Researcher: A tyrosine sits on a loop of our target, a DUF5615 domain-containing protein, at a site that also takes in a helix and the edge of a sheet. The binder is a 63-residue minibinder.

The target sequence is MSLLFDQNISFRIISKIASNFPTAKQVRQLGIENFSDIEIWQYAKQNKFTIVTFDADFFDLSNFKGHPPKIVWLRFGNTKTDFLADIINSKSSIIKAFIDSAAYSEISCLEIK

The starting binder is QTEKEELQDNVLEILRRVDPRKAEEQERILDGYNIPQLEGSIGEAADMAKAQGIKYRFRLDLN

Predicted complex (target, then binder):
Amino acid sequence: MSLLFDQNISFRIISKIASNFPTAKQVRQLGIENFSDIEIWQYAKQNKFTIVTFDADFFDLSNFKGHPPKIVWLRFGNTKTDFLADIINSKSSIIKAFIDSAAYSEISCLEIK
Amino acid sequence: QTEKEELQDNVLEILRRVDPRKAEEQERILDGYNIPQLEGSIGEAADMAKAQGIKYRFRLDLN
């Protein structure tokens, strides 16, 4: 389960979710923090990442282009890194099922609100 | 809200868009389902939505 966090999410989240998502990366760790949304999209597709973002633009791309990559779209308000990590860890089972289970094969976006 | 309740809500939301009569029939039946059964129901509902070109969202509520 490789999550890719965009530039608007602190890279400090990576260590806080490592027990559930040990291969997670943030765009700065990959040197792609200056990529456009479409370039990040294509990177995630080619490298089998699931994008985690607050940005509606990735949801719009998902509607237009489908998956891969799948999107986790965070729609709750301004939040601290620790709180975001708590949400991701508490929902890790359903996030993993969303990414990997055949039951969700037609579902491109998981919205968390 | 429990994971089971969240999955049930998502199944019903999708079904209401694709087949409202089936959504009414399934509401009490889904109360008796376990997590694997609800995941099966999500898959079936998603397949129906795709076949009809109906867009939907899979959503978890934090409230």

How do they meet?

Modeller: That tyrosine, Tyr104, lies against the binder's third helix. The binder's strand pairs with the target's backbone at Glu111 and Lys113, and its first helix reaches target Lys91 and Ile94. These structures and all the changes in binding are computed, with nothing measured. Each step mutates the best binder so far, the incumbent, and is compared with it.

Researcher: What does D47Q do, in the third helix?

Modeller: It is expected to help, and becomes the incumbent. Asp47 puts a negative charge close to target Glu106, whereas the neutral Gln47 rests against that glutamate. The likely benefit is relief from repulsion while the position stays polar.

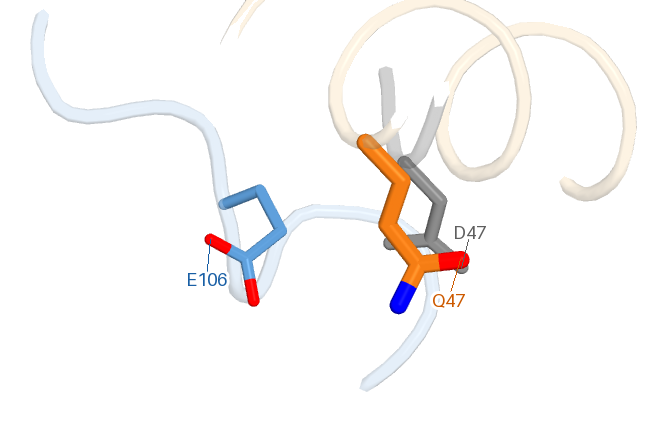
D47Q beside target Glu106, with the old side chain gray, the new one orange and the target's residues blue. The close-ups each come from a single predicted structure, whose polar contacts are dashed; the discussion ignores those that don't recur across predictions.

Researcher: And L62A, in the loop after the strand?

Modeller: That gives a better predicted binder and is carried forward. Ala62 gives up the leucine's packing against target Ile112 and Lys113, but still touches Phe76 and Ile87 and keeps the backbone hydrogen bond to Lys113. Binder Asp61 gains a backbone hydrogen bond to target Lys91, so a smaller side chain may let the strand's end settle more comfortably.

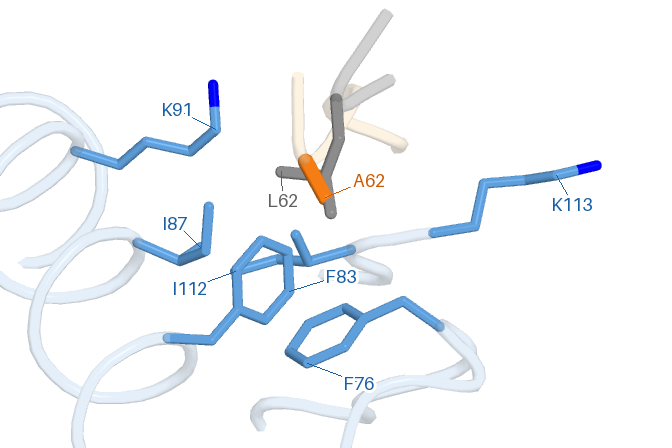
L62A with target Phe76, Ile87, Lys91, Ile112 and Lys113.

Researcher: What about Y56I before the strand, together with R59Y within it?

Modeller: Predicted binding is about the same, so the incumbent stays. Ile56 still meets target Ile107 but lacks the tyrosine's hydrogen bond to the Glu106 backbone. Tyr59 keeps the packing against target Glu111 and Lys113, shedding both a salt bridge to Glu111 and a positive charge near Arg75 and Lys113. Binder Lys55 gains a hydrogen bond to the backbone of target Asn63. Gains and losses may cancel.

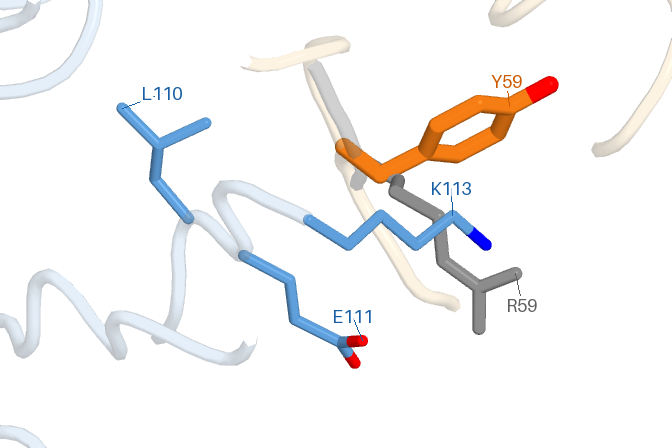
R59Y with target Leu110, Glu111 and Lys113.

Researcher: How does E3K in the first helix fare with A46R in the third?

Modeller: The pair is expected to hurt badly. In the incumbent, Glu3 lies against target Ile94 and Ala46 against target Ile107, but the variant cannot be placed reliably. A charge reversal and a large increase in size arrive together, and this step cannot separate them.

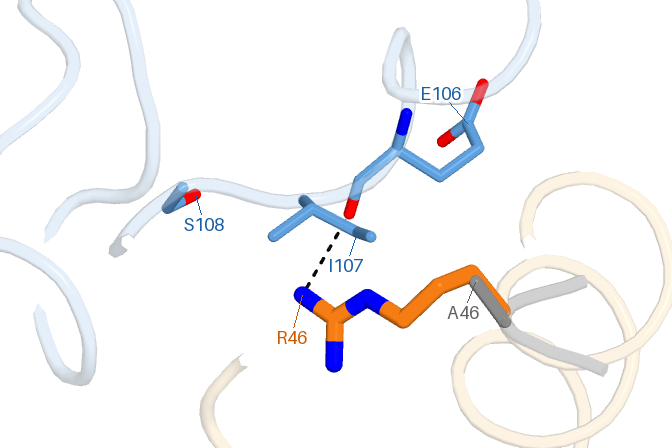
A46R with target Glu106, Ile107 and Ser108.

Researcher: And E3R with R57P, just before the strand?

Modeller: This is a far poorer predicted binder. Arg3 keeps the contact with target Ile94. Pro57 touches target Phe59, Cys109 and Glu111, but loses the arginine's salt bridge to Glu111, and binder Tyr56 loses its hydrogen bond to the target backbone. The missing bridge or proline's rigidity could be responsible, as could the reversed charge at position 3.

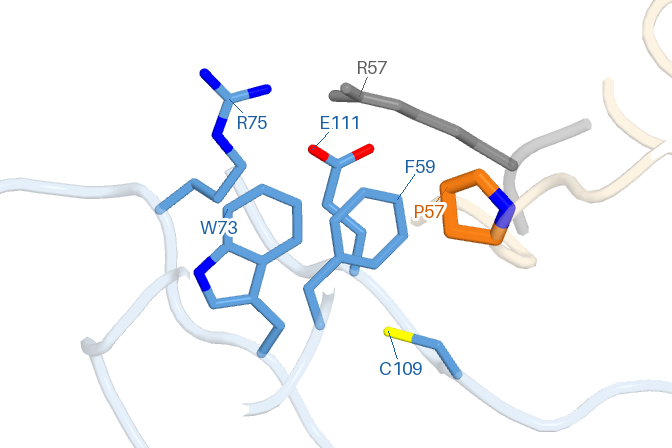
R57P with target Phe59, Trp73, Arg75, Cys109 and Glu111.

Researcher: What happens with L60K, in the strand?

Modeller: It is expected to hurt greatly. Leu60 sits against target Lys91, Ile94 and Leu110. Lysine retains the backbone pairing and the Ile94 and Leu110 contacts, but no longer touches Lys91, which also loses its salt bridge to binder Glu6. A charged group is probably costly among these nonpolar side chains, where it has less access to water.

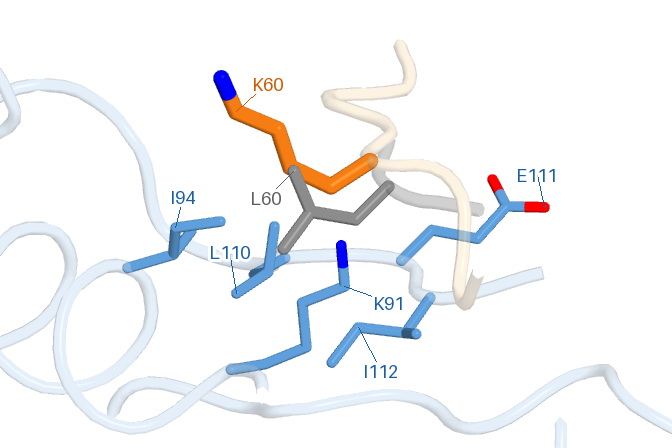
L60K with target Lys91, Ile94, Leu110 and Ile112.

Researcher: How about L7K, in the first helix?

Modeller: The result is a much poorer predicted binder. Leu7 only grazes target Tyr104 in the incumbent, yet the lysine variant has no dependable bound arrangement. So light a contact does not explain so large an effect.

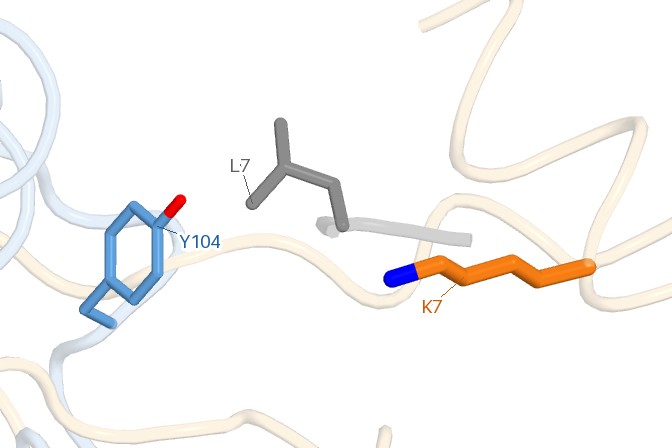
L7K laid onto the earlier design's pose, with target Tyr104.

Researcher: What of F58Y and L60P, both in the strand?

Modeller: Together they are expected to hurt severely. Phe58 nestles among target Ile94, Phe98, Tyr104, Ile107 and Leu110, and both original residues hydrogen-bond to the target's backbone. The variant's placement is uncertain. Tyrosine would bring a hydroxyl into a nonpolar pocket, and proline lacks the amide hydrogen used in strand pairing, so either could contribute.

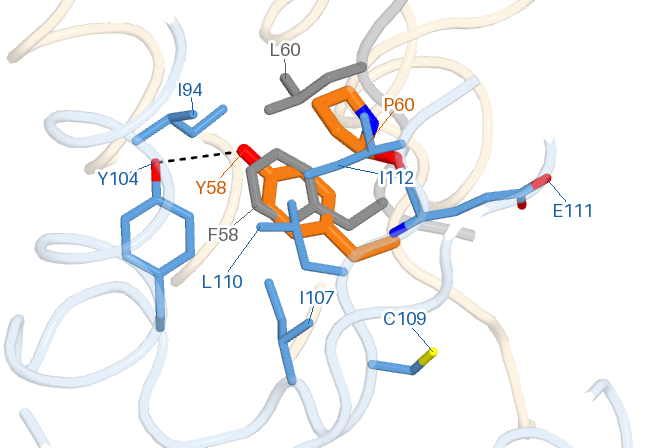
F58Y and L60P with target Ile94, Tyr104, Ile107, Leu110 and Glu111.

Researcher: And E6A with L7I, neighbours in the first helix?

Modeller: They make a better predicted binder, the new incumbent. Ala6 gives up the salt bridge to target Lys91 and just brushes Ile94, while Ile7 settles against Ile94 where leucine only skimmed Tyr104. Binder Glu39 and Ile42 now reach target Ala103, and binder Arg57 reaches Trp73, although binder Tyr56 loses its contacts and Phe58 leaves target Phe98. Better nonpolar seating of the helix is plausible, but neither mutation can be credited alone.

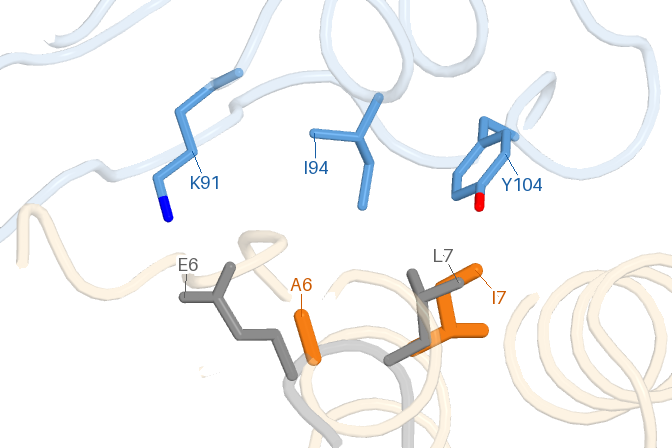
E6A and L7I with target Lys91, Ile94 and Tyr104.

Researcher: What does R57M do, in the loop before the strand?

Modeller: It is expected to hurt a great deal. Methionine covers the same target residues as arginine, Phe59, Trp73, Cys109 and Glu111, but cannot form the salt bridge to Glu111. The binder shifts, and its Glu39 loses a hydrogen bond to target Tyr104. The positive charge appears to help position the binder, even with target Arg75 nearby.

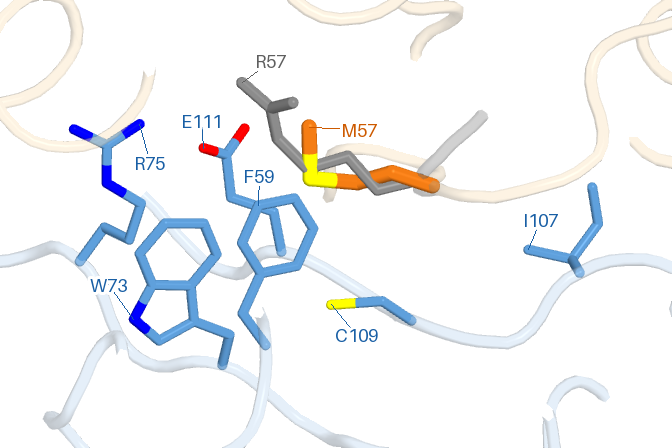
R57M with target Phe59, Trp73, Arg75, Cys109 and Glu111.

Researcher: And E3H combined with R57F?

Modeller: A far poorer predicted binder results, with no trustworthy geometry for the complex. In the incumbent, Glu3 hydrogen-bonds to target Ser93 and touches Ile94. Phenylalanine, like proline and methionine, cannot replace the bridge from Arg57 to target Glu111. That fits the outcome, though the histidine's share is unknown.

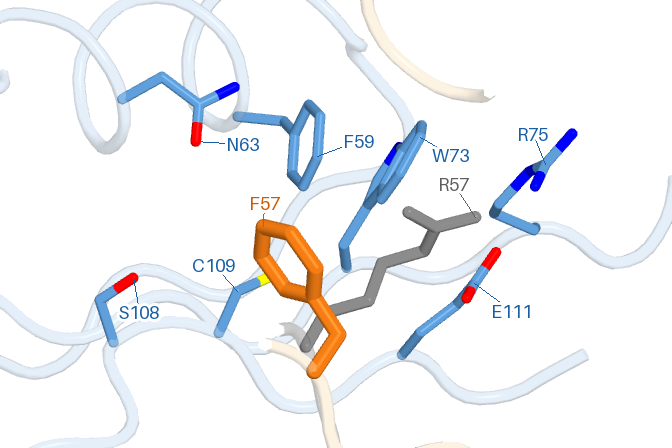
R57F with target Phe59, Trp73, Arg75 and Glu111.

Researcher: How does I42L fare, in the third helix?

Modeller: It is expected to hurt sharply. Ile42 fits against Ala103, Tyr104 and Ile107 on the target's loop, whereas the leucine variant finds no convincing placement. Both side chains are nonpolar and equal in size, which suggests that the position of the branch matters.

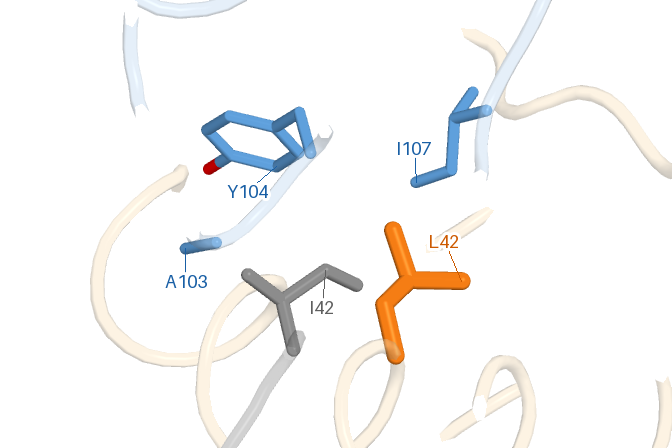
I42L with target Ala103, Tyr104 and Ile107.

Researcher: What about F58L and D61V, along the strand?

Modeller: That is a much poorer predicted binder, and its contacts cannot be read reliably. Leucine may underfill the space that Phe58 occupies among target Ile94, Tyr104, Ile107 and Leu110. Asp61 bonds to target Lys91 through its own backbone, so what valine changes is less obvious. Neither mutation is isolated here.

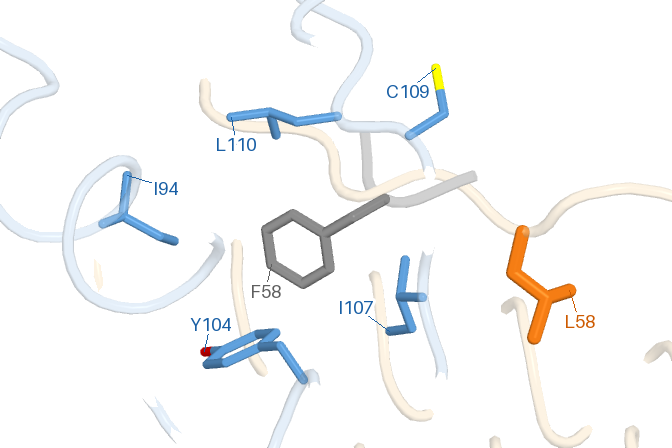
F58L laid onto the earlier design's pose, with target Ile94, Tyr104, Ile107 and Leu110.

Researcher: And K55L, in the loop after the third helix?

Modeller: It is expected to make little difference, and is not kept. Lys55 makes only glancing contact with target Asn63, while leucine lies more fully against it. Extra packing on that polar residue seems to be worth little.

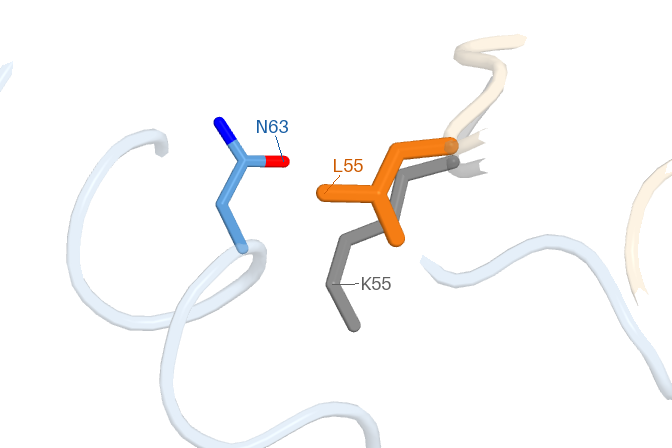
K55L with target Asn63.

Researcher: What does L60K do on the present incumbent, which carries Ala6 and Ile7?

Modeller: It again gives a poorer predicted binder, by a smaller margin than before. The backbone pairing survives, but Lys60 loses the leucine's contacts with target Ile94, Leu110 and Ile112 and brings its charge close to Lys91. Binder Ala62 also leaves target Phe76. Both steps point to a need for a nonpolar side chain here.

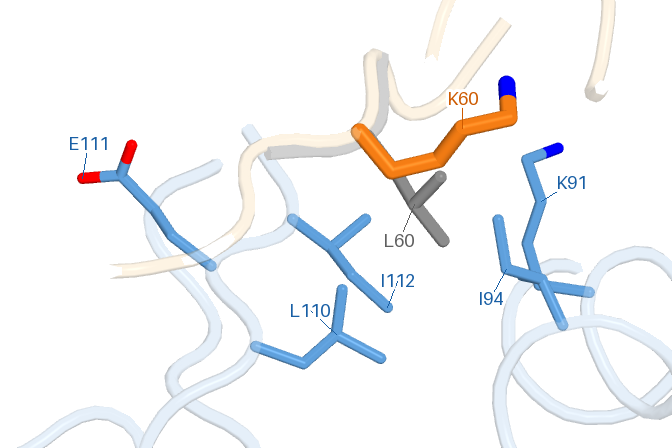
L60K with target Lys91, Ile94, Leu110, Glu111 and Ile112.

Researcher: How about I42K, with N63W at the binder's C terminus?

Modeller: They are expected to hurt heavily, and how the variant would sit is unresolved. Lysine would put a charge where Ile42 meets target Ala103, Tyr104 and Ile107. Tryptophan adds bulk where binder Asn63 scarcely reaches target Phe83. The I42L result makes position 42 a suspect without clearing the tryptophan.

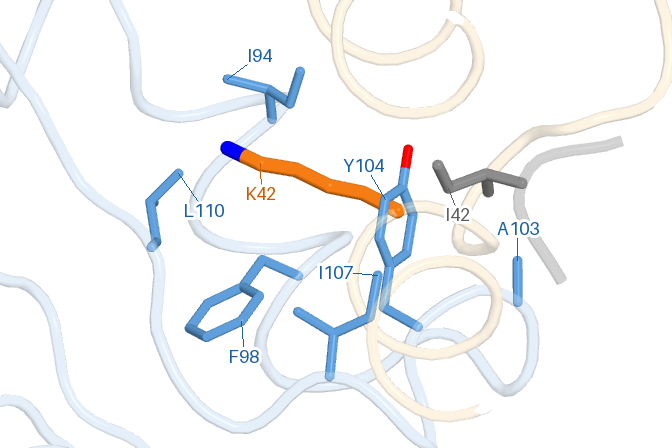
I42K laid onto the earlier design's pose, with target Phe98, Ala103, Tyr104 and Ile107.

Researcher: And A62Q, just past the strand?

Modeller: Glutamine makes a far poorer predicted binder. Ala62 tucks against target Phe76 and pairs with the Lys113 backbone, while the variant yields no reliable complex. Since alanine also outranks leucine, this position seems to prefer a small side chain.

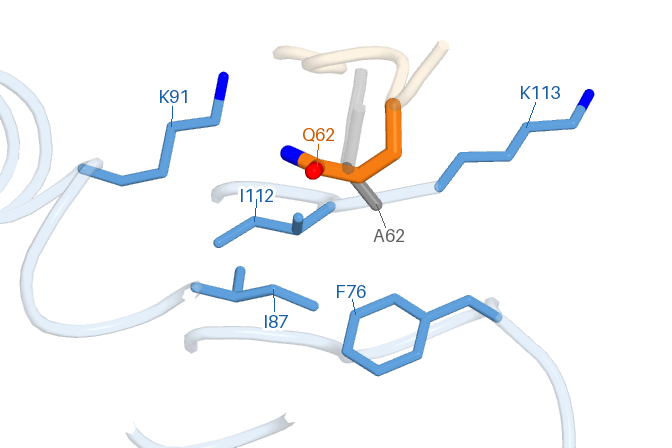
A62Q with target Phe76, Ile87, Lys91, Ile112 and Lys113.

Researcher: What does A46R do by itself?

Modeller: It is expected to hurt greatly. Ala46 simply touches target Ile107. Arginine lies along target Tyr104, Glu106 and Ile107, and hydrogen-bonds to Ser105 and the backbone of Ala102 and Ala103. However, binder Phe58 loses contact with Ile107. The bulk may disturb that packing, and the new hydrogen bonds may not repay the cost of taking arginine out of water.

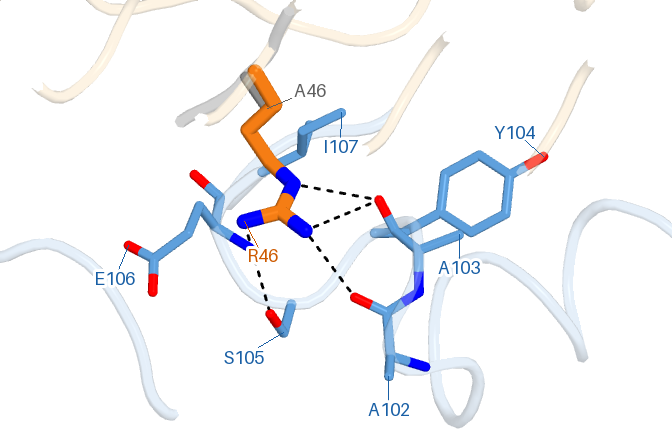
A46R with target Ala102, Ala103, Tyr104, Ser105, Glu106 and Ile107.

Researcher: And D61N, at the end of the strand?

Modeller: It is a much poorer predicted binder, with no secure placement on the target. Asp61 reaches target Lys91 through its backbone, which asparagine shares, so the contacts leave this unexplained.

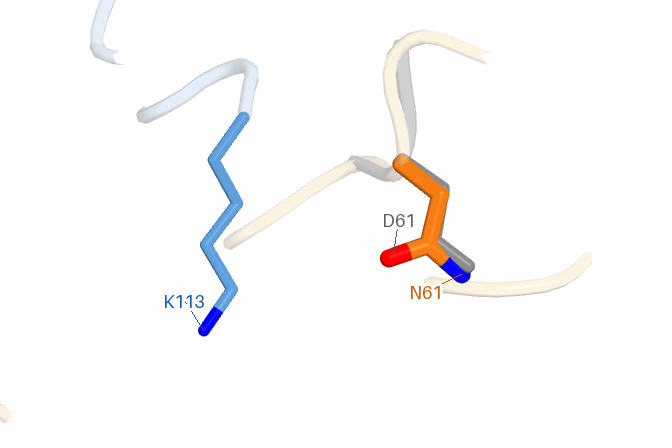
D61N with target Lys113.

Researcher: Which design comes out best overall?

Modeller: The one carrying E6A, L7I, D47Q and L62A. It is a far better predicted binder than the start, and its interface is modelled with confidence.

Its sequence is QTEKEAIQDNVLEILRRVDPRKAEEQERILDGYNIPQLEGSIGEAAQMAKAQGIKYRFRLDAN

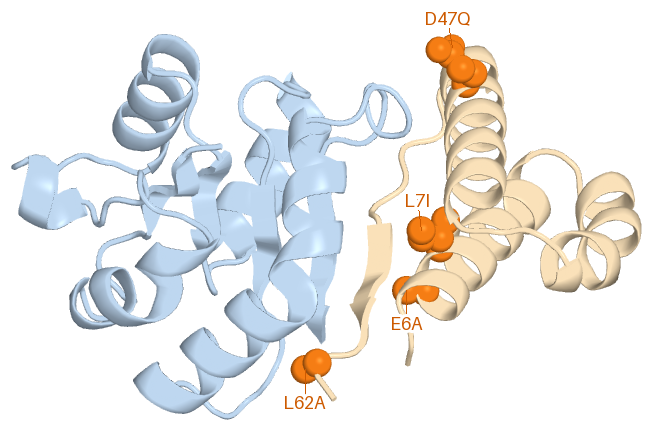
The whole final complex, with the target pale blue, the binder pale orange and the side chains that differ from the start as orange spheres.

Researcher: So what does this target want from a binder?

Modeller: The predictions favor a strand paired with the target's backbone from Cys109 to Lys113, presenting nonpolar Phe58 and Leu60 to the patch around target Ile94 and Leu110. They favor Arg57 before that strand, bridging to target Glu111, and a small Ala62 after it, against target Phe76. Facing the Tyr104 loop, the preferred binder has a beta-branched Ile42, a compact Ala46 and a neutral Gln47. Its Glu39 and Lys50 make polar contacts there, but are never varied. In the first helix, Ala6 and Ile7 are favored as a pair.

The predictions disfavor lysine at binder positions 7 and 60, an acid at 47, larger side chains at 46 and 62, and loss of the positive charge at 57. Even the conservative I42L and D61N are expected to weaken binding greatly, so Ile42 and Asp61 are best retained.